# Side-chain changes in a minibinder against 4-hydroxybenzoyl-CoA thioesterase

The target is a 4-hydroxybenzoyl-CoA thioesterase from Verrucomicrobiota.

Target sequence: MEVSDRCRISTDIRVMYFDTDAGGVVHNIVYLRFIETARTLLAMNMGMSFEEIKRTQIHPVVVRTEIDYKRPAVLGDIVVVNGWLAETTPARFWVEFEIVRPSDSTLLVKCRQSLALVQMPAGKLIRLPEGFPENFVMPAA

Starting minibinder sequence: SSFDVSLYVLRRGELDVFVEFTANGKQHALLIEVTFRDDDFEIRLLYAVDLDDRTVRRSVEEILDYIAETIAELRDFLDRKRR

Folding the sequences together gives this model.
Amino acid sequence: MEVSDRCRISTDIRVMYFDTDAGGVVHNIVYLRFIETARTLLAMNMGMSFEEIKRTQIHPVVVRTEIDYKRPAVLGDIVVVNGWLAETTPARFWVEFEIVRPSDSTLLVKCRQSLALVQMPAGKLIRLPEGFPENFVMPAA
Amino acid sequence: SSFDVSLYVLRRGELDVFVEFTANGKQHALLIEVTFRDDDFEIRLLYAVDLDDRTVRRSVEEILDYIAETIAELRDFLDRKRR
Repeated sequence: MEVSDRCRISTDIRVMYFDTDAGGVVHNIVYLRFIETARTLLAMNMGMSFEEIKRTQIHPVVVRTEIDYKRPAVLGDIVVVNGWLAETTPARFWVEFEIVRPSDSTLLVKCRQSLALVQMPAGKLIRLPEGFPENFVMPAA
Repeated sequence: SSFDVSLYVLRRGELDVFVEFTANGKQHALLIEVTFRDDDFEIRLLYAVDLDDRTVRRSVEEILDYIAETIAELRDFLDRKRR
């Protein structure tokens, strides 16, 4: 559990006008932007900061998304995006997300994404480095 | 002509297949997901680059055919082992 603290994230997002349709309901695609915010913060917690990605040119890339839209968020809602590392193989890792509205304790969205690591500029898929995720450090040069 | 295949078992009847090969002097790797169902399986290419290049595309097609044939043979073998 405590080892997994670097492998989880929680972030609050206020629903704005640009997130919604004319009826004040969040567009389904916007939830993926909320998820991307949380996924970016999770990656940073796990040692994949913008600076380290630039230095190493190793990029996490989403290779599959599964998403369930259970209930809508609306204009003015505060939602919490909870994200965590779920599973790994040597080839990729899975992150899971739940978007909740704390005001009424409603689960709005569930999402599962899998990500691989690619070496730029060639775009070559690489295996997860040894020690992932518990002892993971971005490789040297 | 040659490629290296690694299989990683994921629960719920899923395999990750990691394949390395060389085409046009460049090293490539593929990510393939195999999902097993009751009476068949599905192969999904999740990641590849340079598929607009004919040599790369031919290599990927050969690899996908090999994987499909191998999985089919493995299923036939395991079905014969049932009692």

Every structure and outcome described here comes from computational prediction, and none from laboratory measurement.

## 1. D16H/A29Q

Binder D16 forms a salt bridge with target R92 and a hydrogen bond to target T89, while binder A29 rests against target L125. If we introduce D16H/A29Q, we expect much looser binding. No reliable pose emerges. Removing the acid beside the arginine, or crowding the leucine with a larger polar group, could each be responsible. The starting design remains the parent sequence.

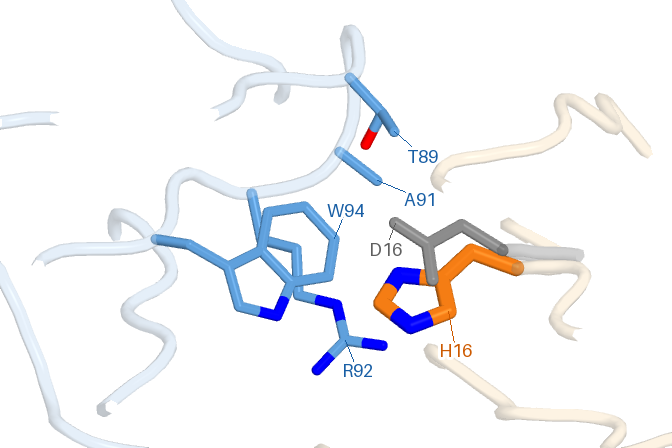
D16H, overlaid on the parent's pose near target T89, R92 and W94, with the old side chain gray, the new one orange and target residues blue. Here and below, any dashes link polar atoms that lie close in one sampled model; a bond that most other predictions lack is treated as absent in the text.

## 2. H28L/E33T

Binder H28 only grazes target K124, whereas binder E33 supplies a second salt bridge to target R92. Following H28L/E33T, the complex shows severely impaired predicted binding. Its arrangement is again uncertain. Threonine cannot replace the glutamate's charge, a plausible cost, although H28L may contribute.

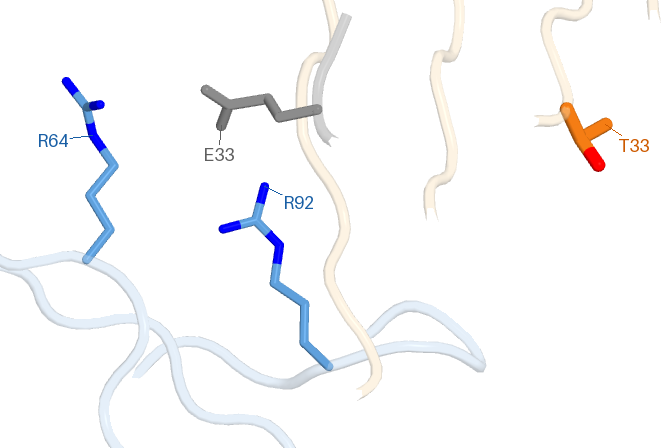
E33T, overlaid on the parent's pose beside target R64 and R92.

## 3. V9P/R11E/E20D

Binder V9 has no persistent target contact, R11 pairs with target E87, and E20 bridges target K124 and R127. The V9P/R11E/E20D variant is predicted to bind more strongly than the parent sequence, and replaces it.

Binder E11 now packs against target E87 and makes a backbone hydrogen bond to it, despite their like charges. Binder R12 gains a salt bridge to target E66 and lies against target R112. The shorter D20 keeps only the bridge to target R127, and P9 brushes target E87 and T89. A better-seated loop at binder positions 11 and 12 may explain the gain, but no single mutation can be credited.

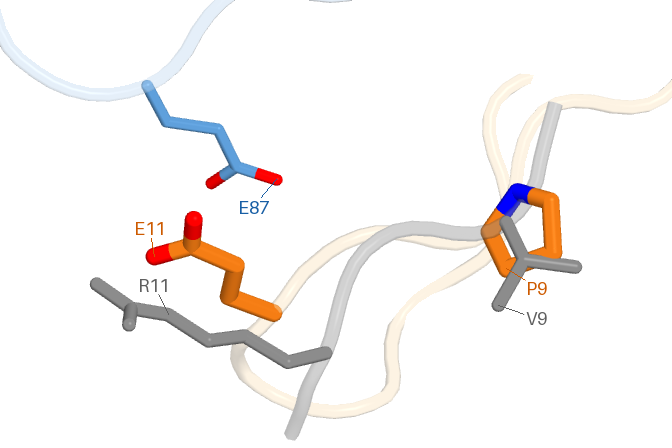
R11E and V9P beside target E87.

## 4. Y8D/L10W/R12W

Binder Y8 lies on target P90 and A91 and hydrogen-bonds to target R127. Binder L10 touches target W94, and R12 pairs with target E66. If we introduce Y8D/L10W/R12W, the modelled binding is far looser.

Binder D8 gains a salt bridge to target R127 but leaves A91, and W10 adds contacts with target E87 and T89. W12 disengages, and binder E11 loses its backbone hydrogen bond. The additions apparently cannot repay the loss of the tyrosine ring and the loop contacts.

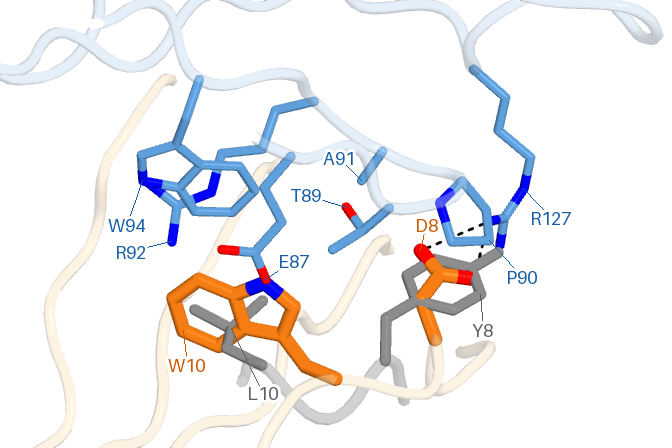
Y8D and L10W among target E87, T89, P90, A91, W94 and R127.

## 5. F18W/L31H

Binder F18 nestles among target A91, L125, I126 and R127, and binder L31 lies along target R92. Following F18W/L31H, predicted binding is greatly impaired.

W18 keeps the same partners and H31 additionally reaches target A91 and L125, but binder L46 and Y47 lose target V63, and Y47 also loses V61. The larger rings may prop the sheet away from these valines.

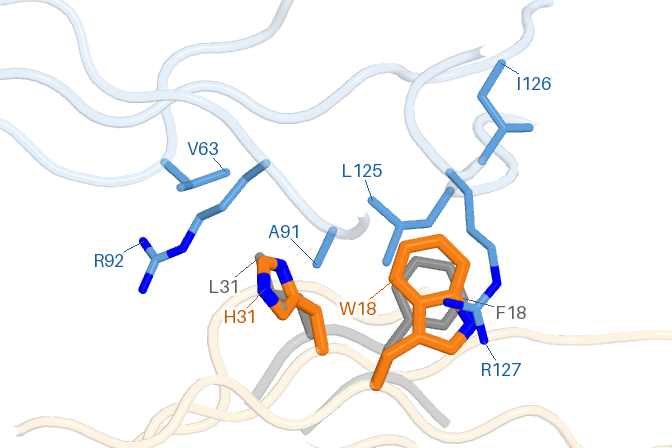
F18W and L31H near target V63, A91, R92, L125, I126 and R127.

## 6. Y8W/R44E

Binder Y8 contacts target P90, A91 and R127, while binder R44 sits close to the similarly charged target R64. The Y8W/R44E variant is expected to bind much more weakly than the parent sequence.

E44 does form a salt bridge with target R64. However, W8 touches only target T89 and P90, and binder Y47 slips off target V61 and G123. Tryptophan lacks the hydroxyl that suits the target arginine, and this loss may outweigh the new charge pair.

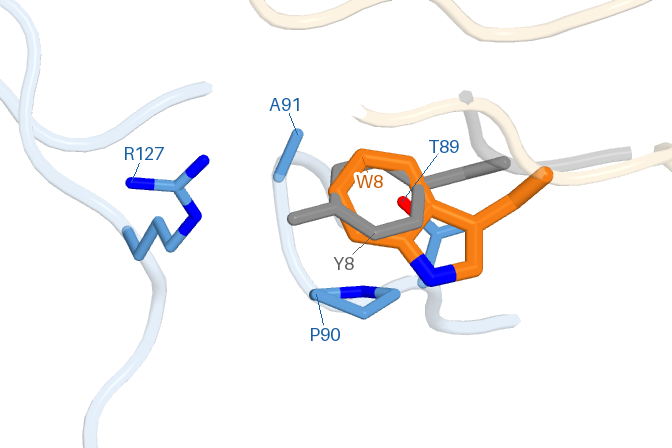
Y8W beside target T89, P90, A91 and R127.

## 7. E11Q/R44Y

Binder E11 and R44 each face a like charge, target E87 and R64 respectively. If we introduce E11Q/R44Y, we expect essentially steady binding.

Q11 preserves the packing and backbone hydrogen bond with target E87, while Y44 makes no lasting contact. Removing both repulsions brings no net benefit, suggesting that neither is very costly. The parent sequence is retained.

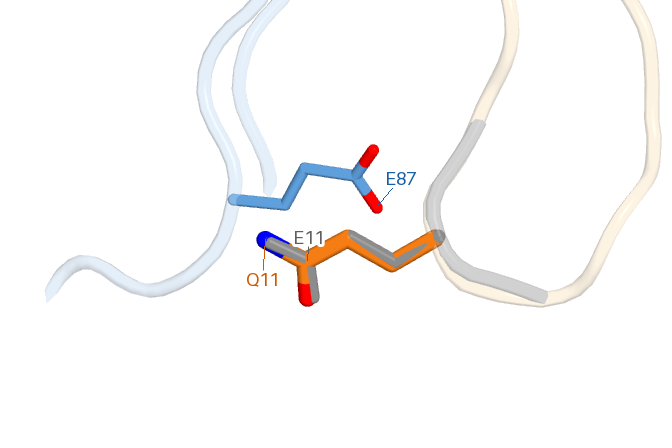
E11Q beside target E87.

## 8. L30P/L46I

Binder L30 makes marginal contact with target L125, and binder L46 packs against target V63. Following L30P/L46I, the complex shows sharply impaired computed binding.

I46 still meets target V63, but P30 is out of contact, binder Y47 loses target V61 and G123, and binder V49 also leaves G123. Proline lacks a backbone NH and probably distorts the third strand, although the branched isoleucine could also shift the packing.

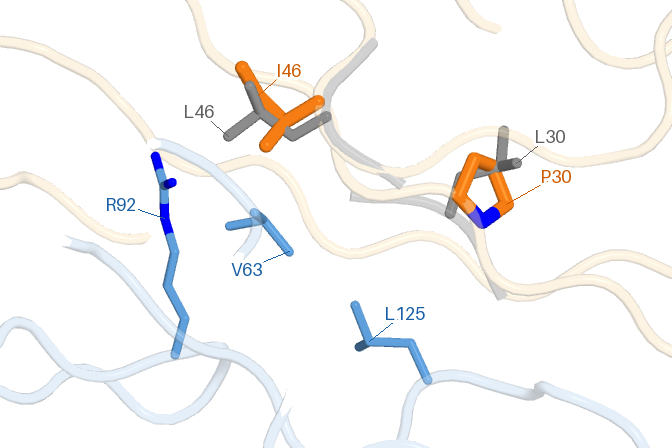
L46I and L30P near target V63, R92 and L125.

## 9. Y8H/R12M

Binder Y8 spans target P90, A91 and R127, and binder R12 reaches target E66 and R112. The Y8H/R12M variant is expected to bind far more weakly than the parent sequence.

The smaller H8 retains only target P90. M12, which cannot form a salt bridge, disengages, and binder E11 comes away from target E87. As in design 4, two attachment points deteriorate together, so their costs cannot be separated.

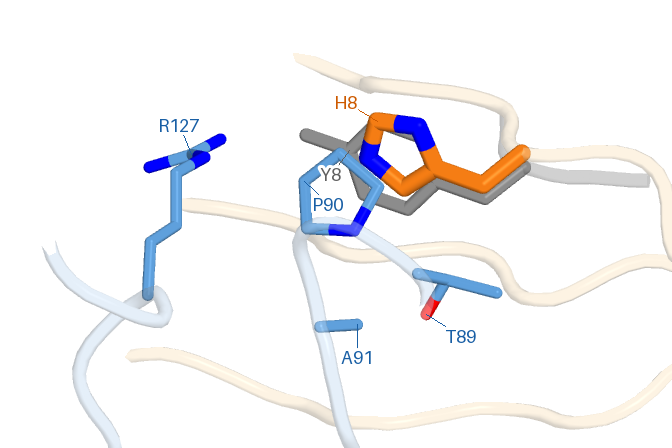
Y8H beside target T89, P90, A91 and R127.

## 10. L10E/L31Y

Binder L10 and L31 lie against target W94 and R92, respectively. If we introduce L10E/L31Y, much looser binding is predicted. The model finds no dependable placement for the binder. A charge beside the target tryptophan and near target E87 may be unfavorable, and tyrosine may fit poorly at binder position 31.

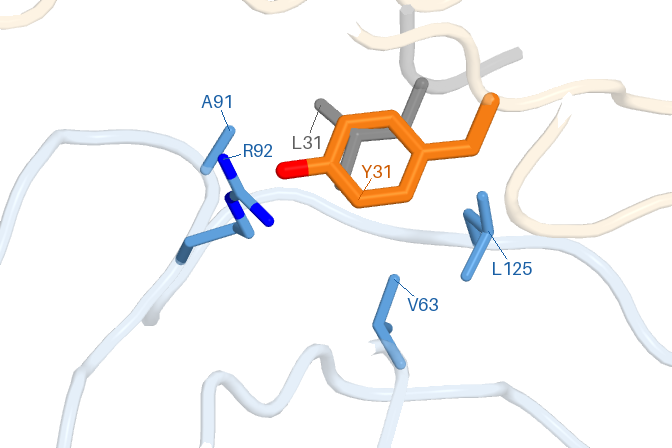
L31Y near target V63, A91, R92 and L125.

## 11. E11D/D16E/E33N

Binder E11 contacts target E87, and binder D16 and E33 both pair with target R92. Following E11D/D16E/E33N, modelled binding is heavily impaired.

E16 keeps its salt bridge and adds a hydrogen bond to target T89, but neutral N33 scarcely reaches target R92. D11 detaches, and binder R12 loses target E66 and R112. The released loop and the missing acid are both likely costs.

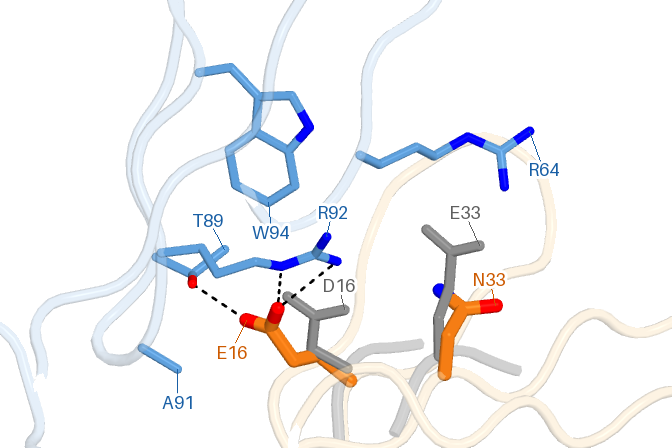
D16E and E33N around target R92, with target R64, T89 and W94.

## 12. L10T/Q27D

Binder L10 rests on target W94, and binder Q27 lightly touches target K124. The L10T/Q27D variant is predicted to bind more strongly than the parent sequence, and is carried forward.

T10 keeps the tryptophan contact, while D27 remains peripheral, with no salt bridge. Binder D16 recovers its hydrogen bond to target T89 and its packing on R92, both lost in design 3. Threonine is compact and suits strands, so it may seat this edge better. However, the same D16 contacts return in several poorer designs and cannot alone explain the gain.

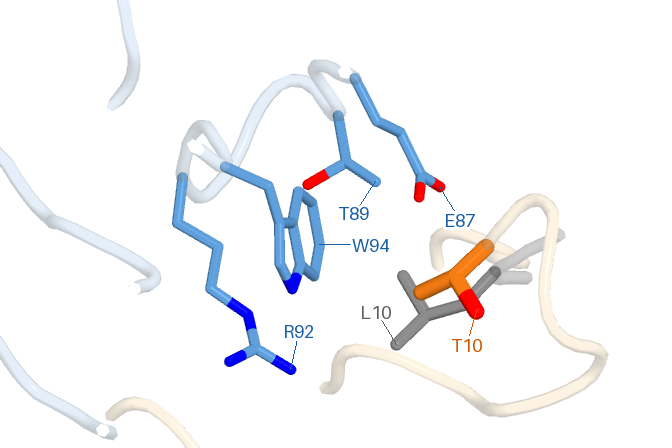
L10T near target E87, T89, R92 and W94.

## 13. F21Y/F41H

Neither binder F21 nor F41 makes sustained contact with the target. If we introduce F21Y/F41H, we expect far looser binding. No trustworthy complex is obtained. Interface contacts offer no explanation, although added polarity at either position could disturb the binder's own fold.

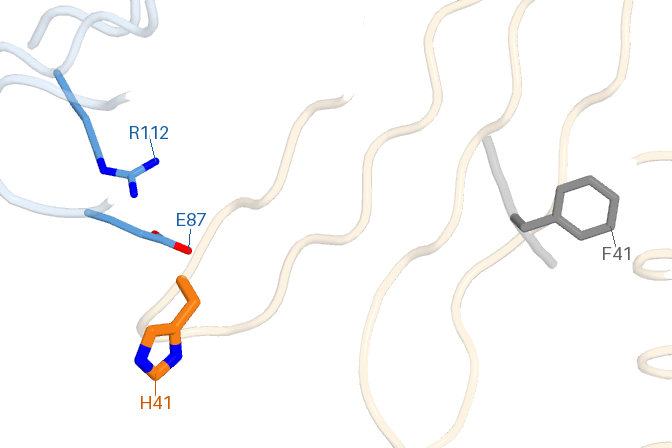
F41H, overlaid on the parent's pose with target E87 and R112.

## 14. E11D/A29M/L31V

Binder E11, A29 and L31 touch target E87, L125 and R92, respectively. Following E11D/A29M/L31V, predicted binding is severely impaired, and the pose is unresolved. Aspartate may again release the loop, as in design 11, while methionine may crowd the target leucine and valine may fall short of the arginine.

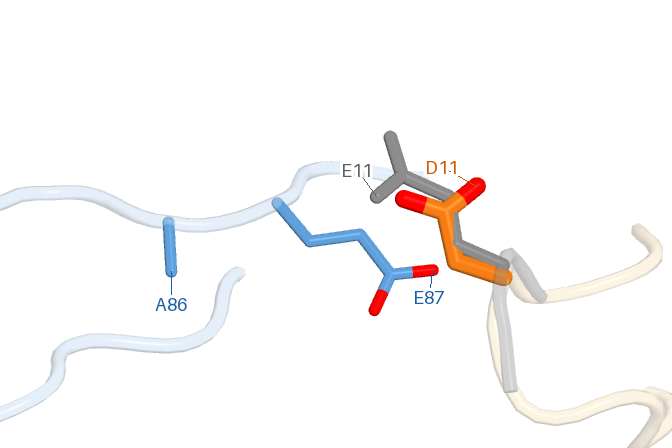
E11D beside target A86 and E87.

## 15. T10R/A29Y

Binder T10 meets target W94, and binder A29 sits against target L125. The T10R/A29Y variant is computed to bind much more weakly than the parent sequence.

R10 gains a salt bridge to target E87 but approaches the positive target residues R92 and R112. Y29 lies on target A122, G123 and K124 instead of L125. Binder S6 and Y8 lose their hydrogen bonds to target R127, and binder E11 loses its backbone bond. The two bulky residues seem to push the sheet out of position.

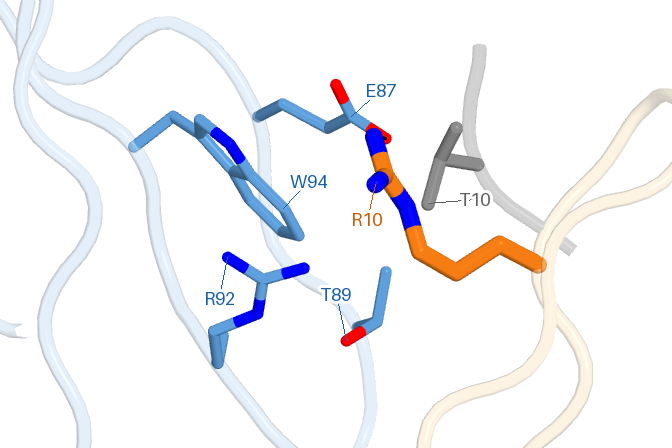
T10R among target E87, T89, R92 and W94.

## 16. F41H/V49A

Binder F41 lies clear of the target, and binder V49 packs against target G123. If we introduce F41H/V49A, tighter binding is predicted, and this design becomes the parent sequence.

H41 also stays clear, and A49 only skims target A122 and G123. The contacts do not explain the improvement, though alanine might relieve crowding at the target loop. Since F41H is tolerated here, F21Y becomes the likelier cause of the decline in design 13.

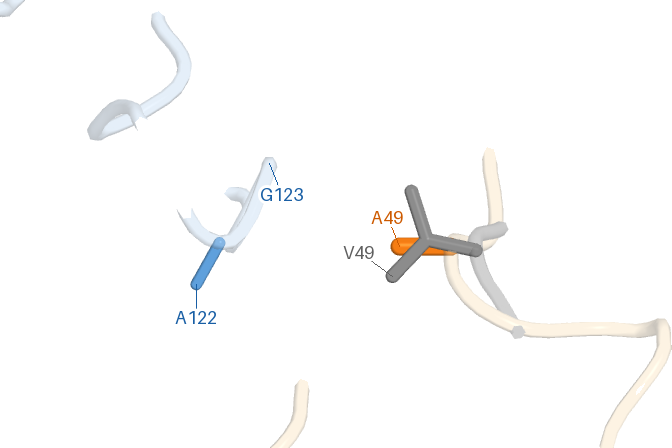
V49A beside target A122 and G123.

## 17. R12Q/L31Y/A49Y

Binder R12 pairs with target E66, L31 lies along target R92, and A49 skims the target loop at G123. Following R12Q/L31Y/A49Y, the complex shows greatly impaired predicted binding.

Y31 hydrogen-bonds to target R92 and reaches A91 and L125, Y49 covers target G123 and K124, and new salt bridges appear elsewhere. Q12 keeps target R112 but loses E66. That lost charge pair, or strain from the two added rings, may outweigh the extra contacts.

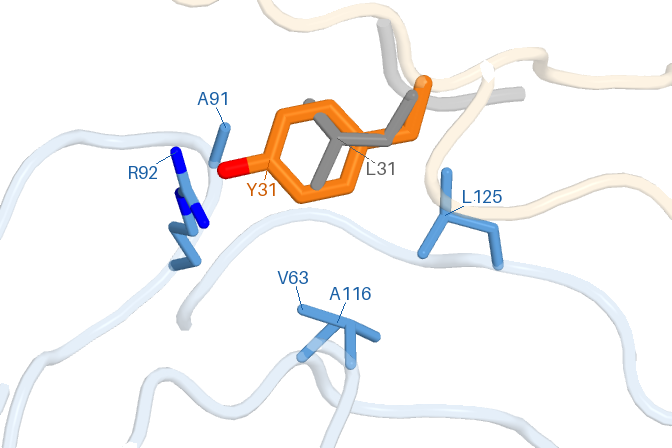
L31Y among target V63, A91, R92, A116 and L125.

## 18. Y8W/E11R/L46Y

Binder Y8 contacts target P90, A91 and R127, E11 holds target E87, and L46 touches target V63 and R92. The Y8W/E11R/L46Y variant is expected to bind more weakly than the parent sequence, a clear decline though milder than the earlier ones.

W8 keeps its packing but loses the hydrogen bond to target R127. R11 preserves the backbone bond to target E87 and adds a bond to the backbone of target A86. Y46 hydrogen-bonds to target R64, while binder Y47 trades target V63 for G123. The missing hydroxyl at binder position 8 and the shifted Y47 are the likeliest costs.

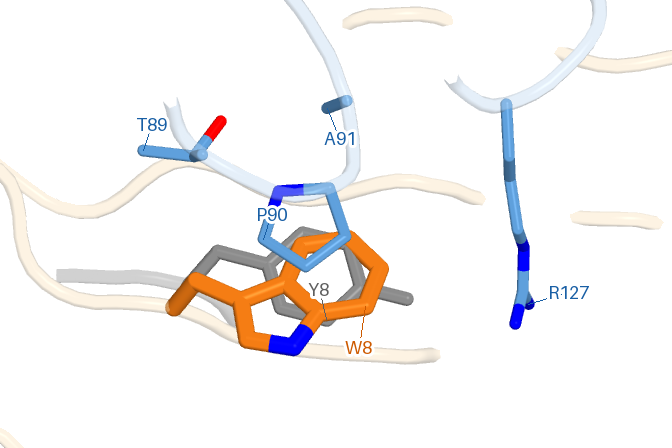
Y8W beside target T89, P90, A91 and R127.

## What the target asks of a binder

Design 16 is the best overall, carrying V9P/L10T/R11E/E20D/Q27D/F41H/V49A. It has a well-defined modelled interface and is predicted to bind far better than the starting design.

Final sequence: SSFDVSLYPTERGELDVFVDFTANGKDHALLIEVTFRDDDHEIRLLYAADLDDRTVRRSVEEILDYIAETIAELRDFLDRKRR

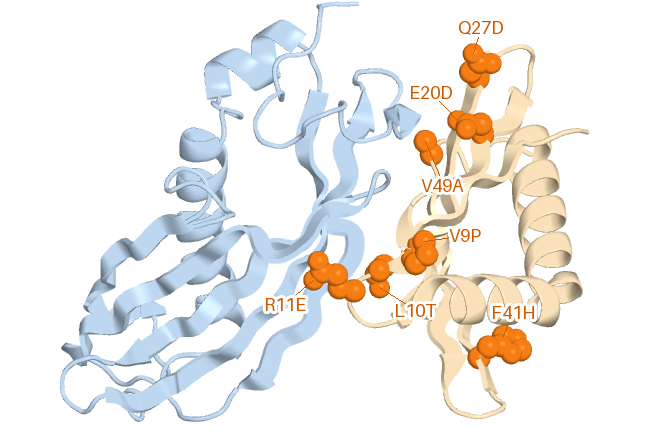
The final complex, with the target pale blue, the binder pale orange and side chains that differ from the start shown as orange spheres.

The predictions favor a sheet carrying three aromatic residues. Binder Y8 covers target P90 and A91 and hydrogen-bonds to R127. Binder F18 fits among target A91 and residues 125–127. Binder Y47, never mutated, covers target V61, V63, V118 and L125 and bonds to the backbone of G123. Around these, the preferred binder residues are threonine at 10, alanine at 29 and 49, and leucine at 31 and 46.

The favored polar contacts pair binder D16 and E33 with target R92, binder S6 and D20 with target R127, and binder R12 with target E66. At binder position 11, the backbone hydrogen bond to target E87 appears to matter more than charge: glutamate, glutamine and arginine can all support it, whereas both aspartate designs fare poorly.

The predictions disfavor replacing binder Y8, R12 or E33, enlarging position 29, placing rings at 31, introducing proline at 30, or putting bulky or charged residues at 10. Because mutations always come in combination, these preferences remain inferences. New salt bridges and extra packing repeatedly accompany poorer predicted binding when established contacts are lost, so preserving the fit of the whole sheet appears to come first.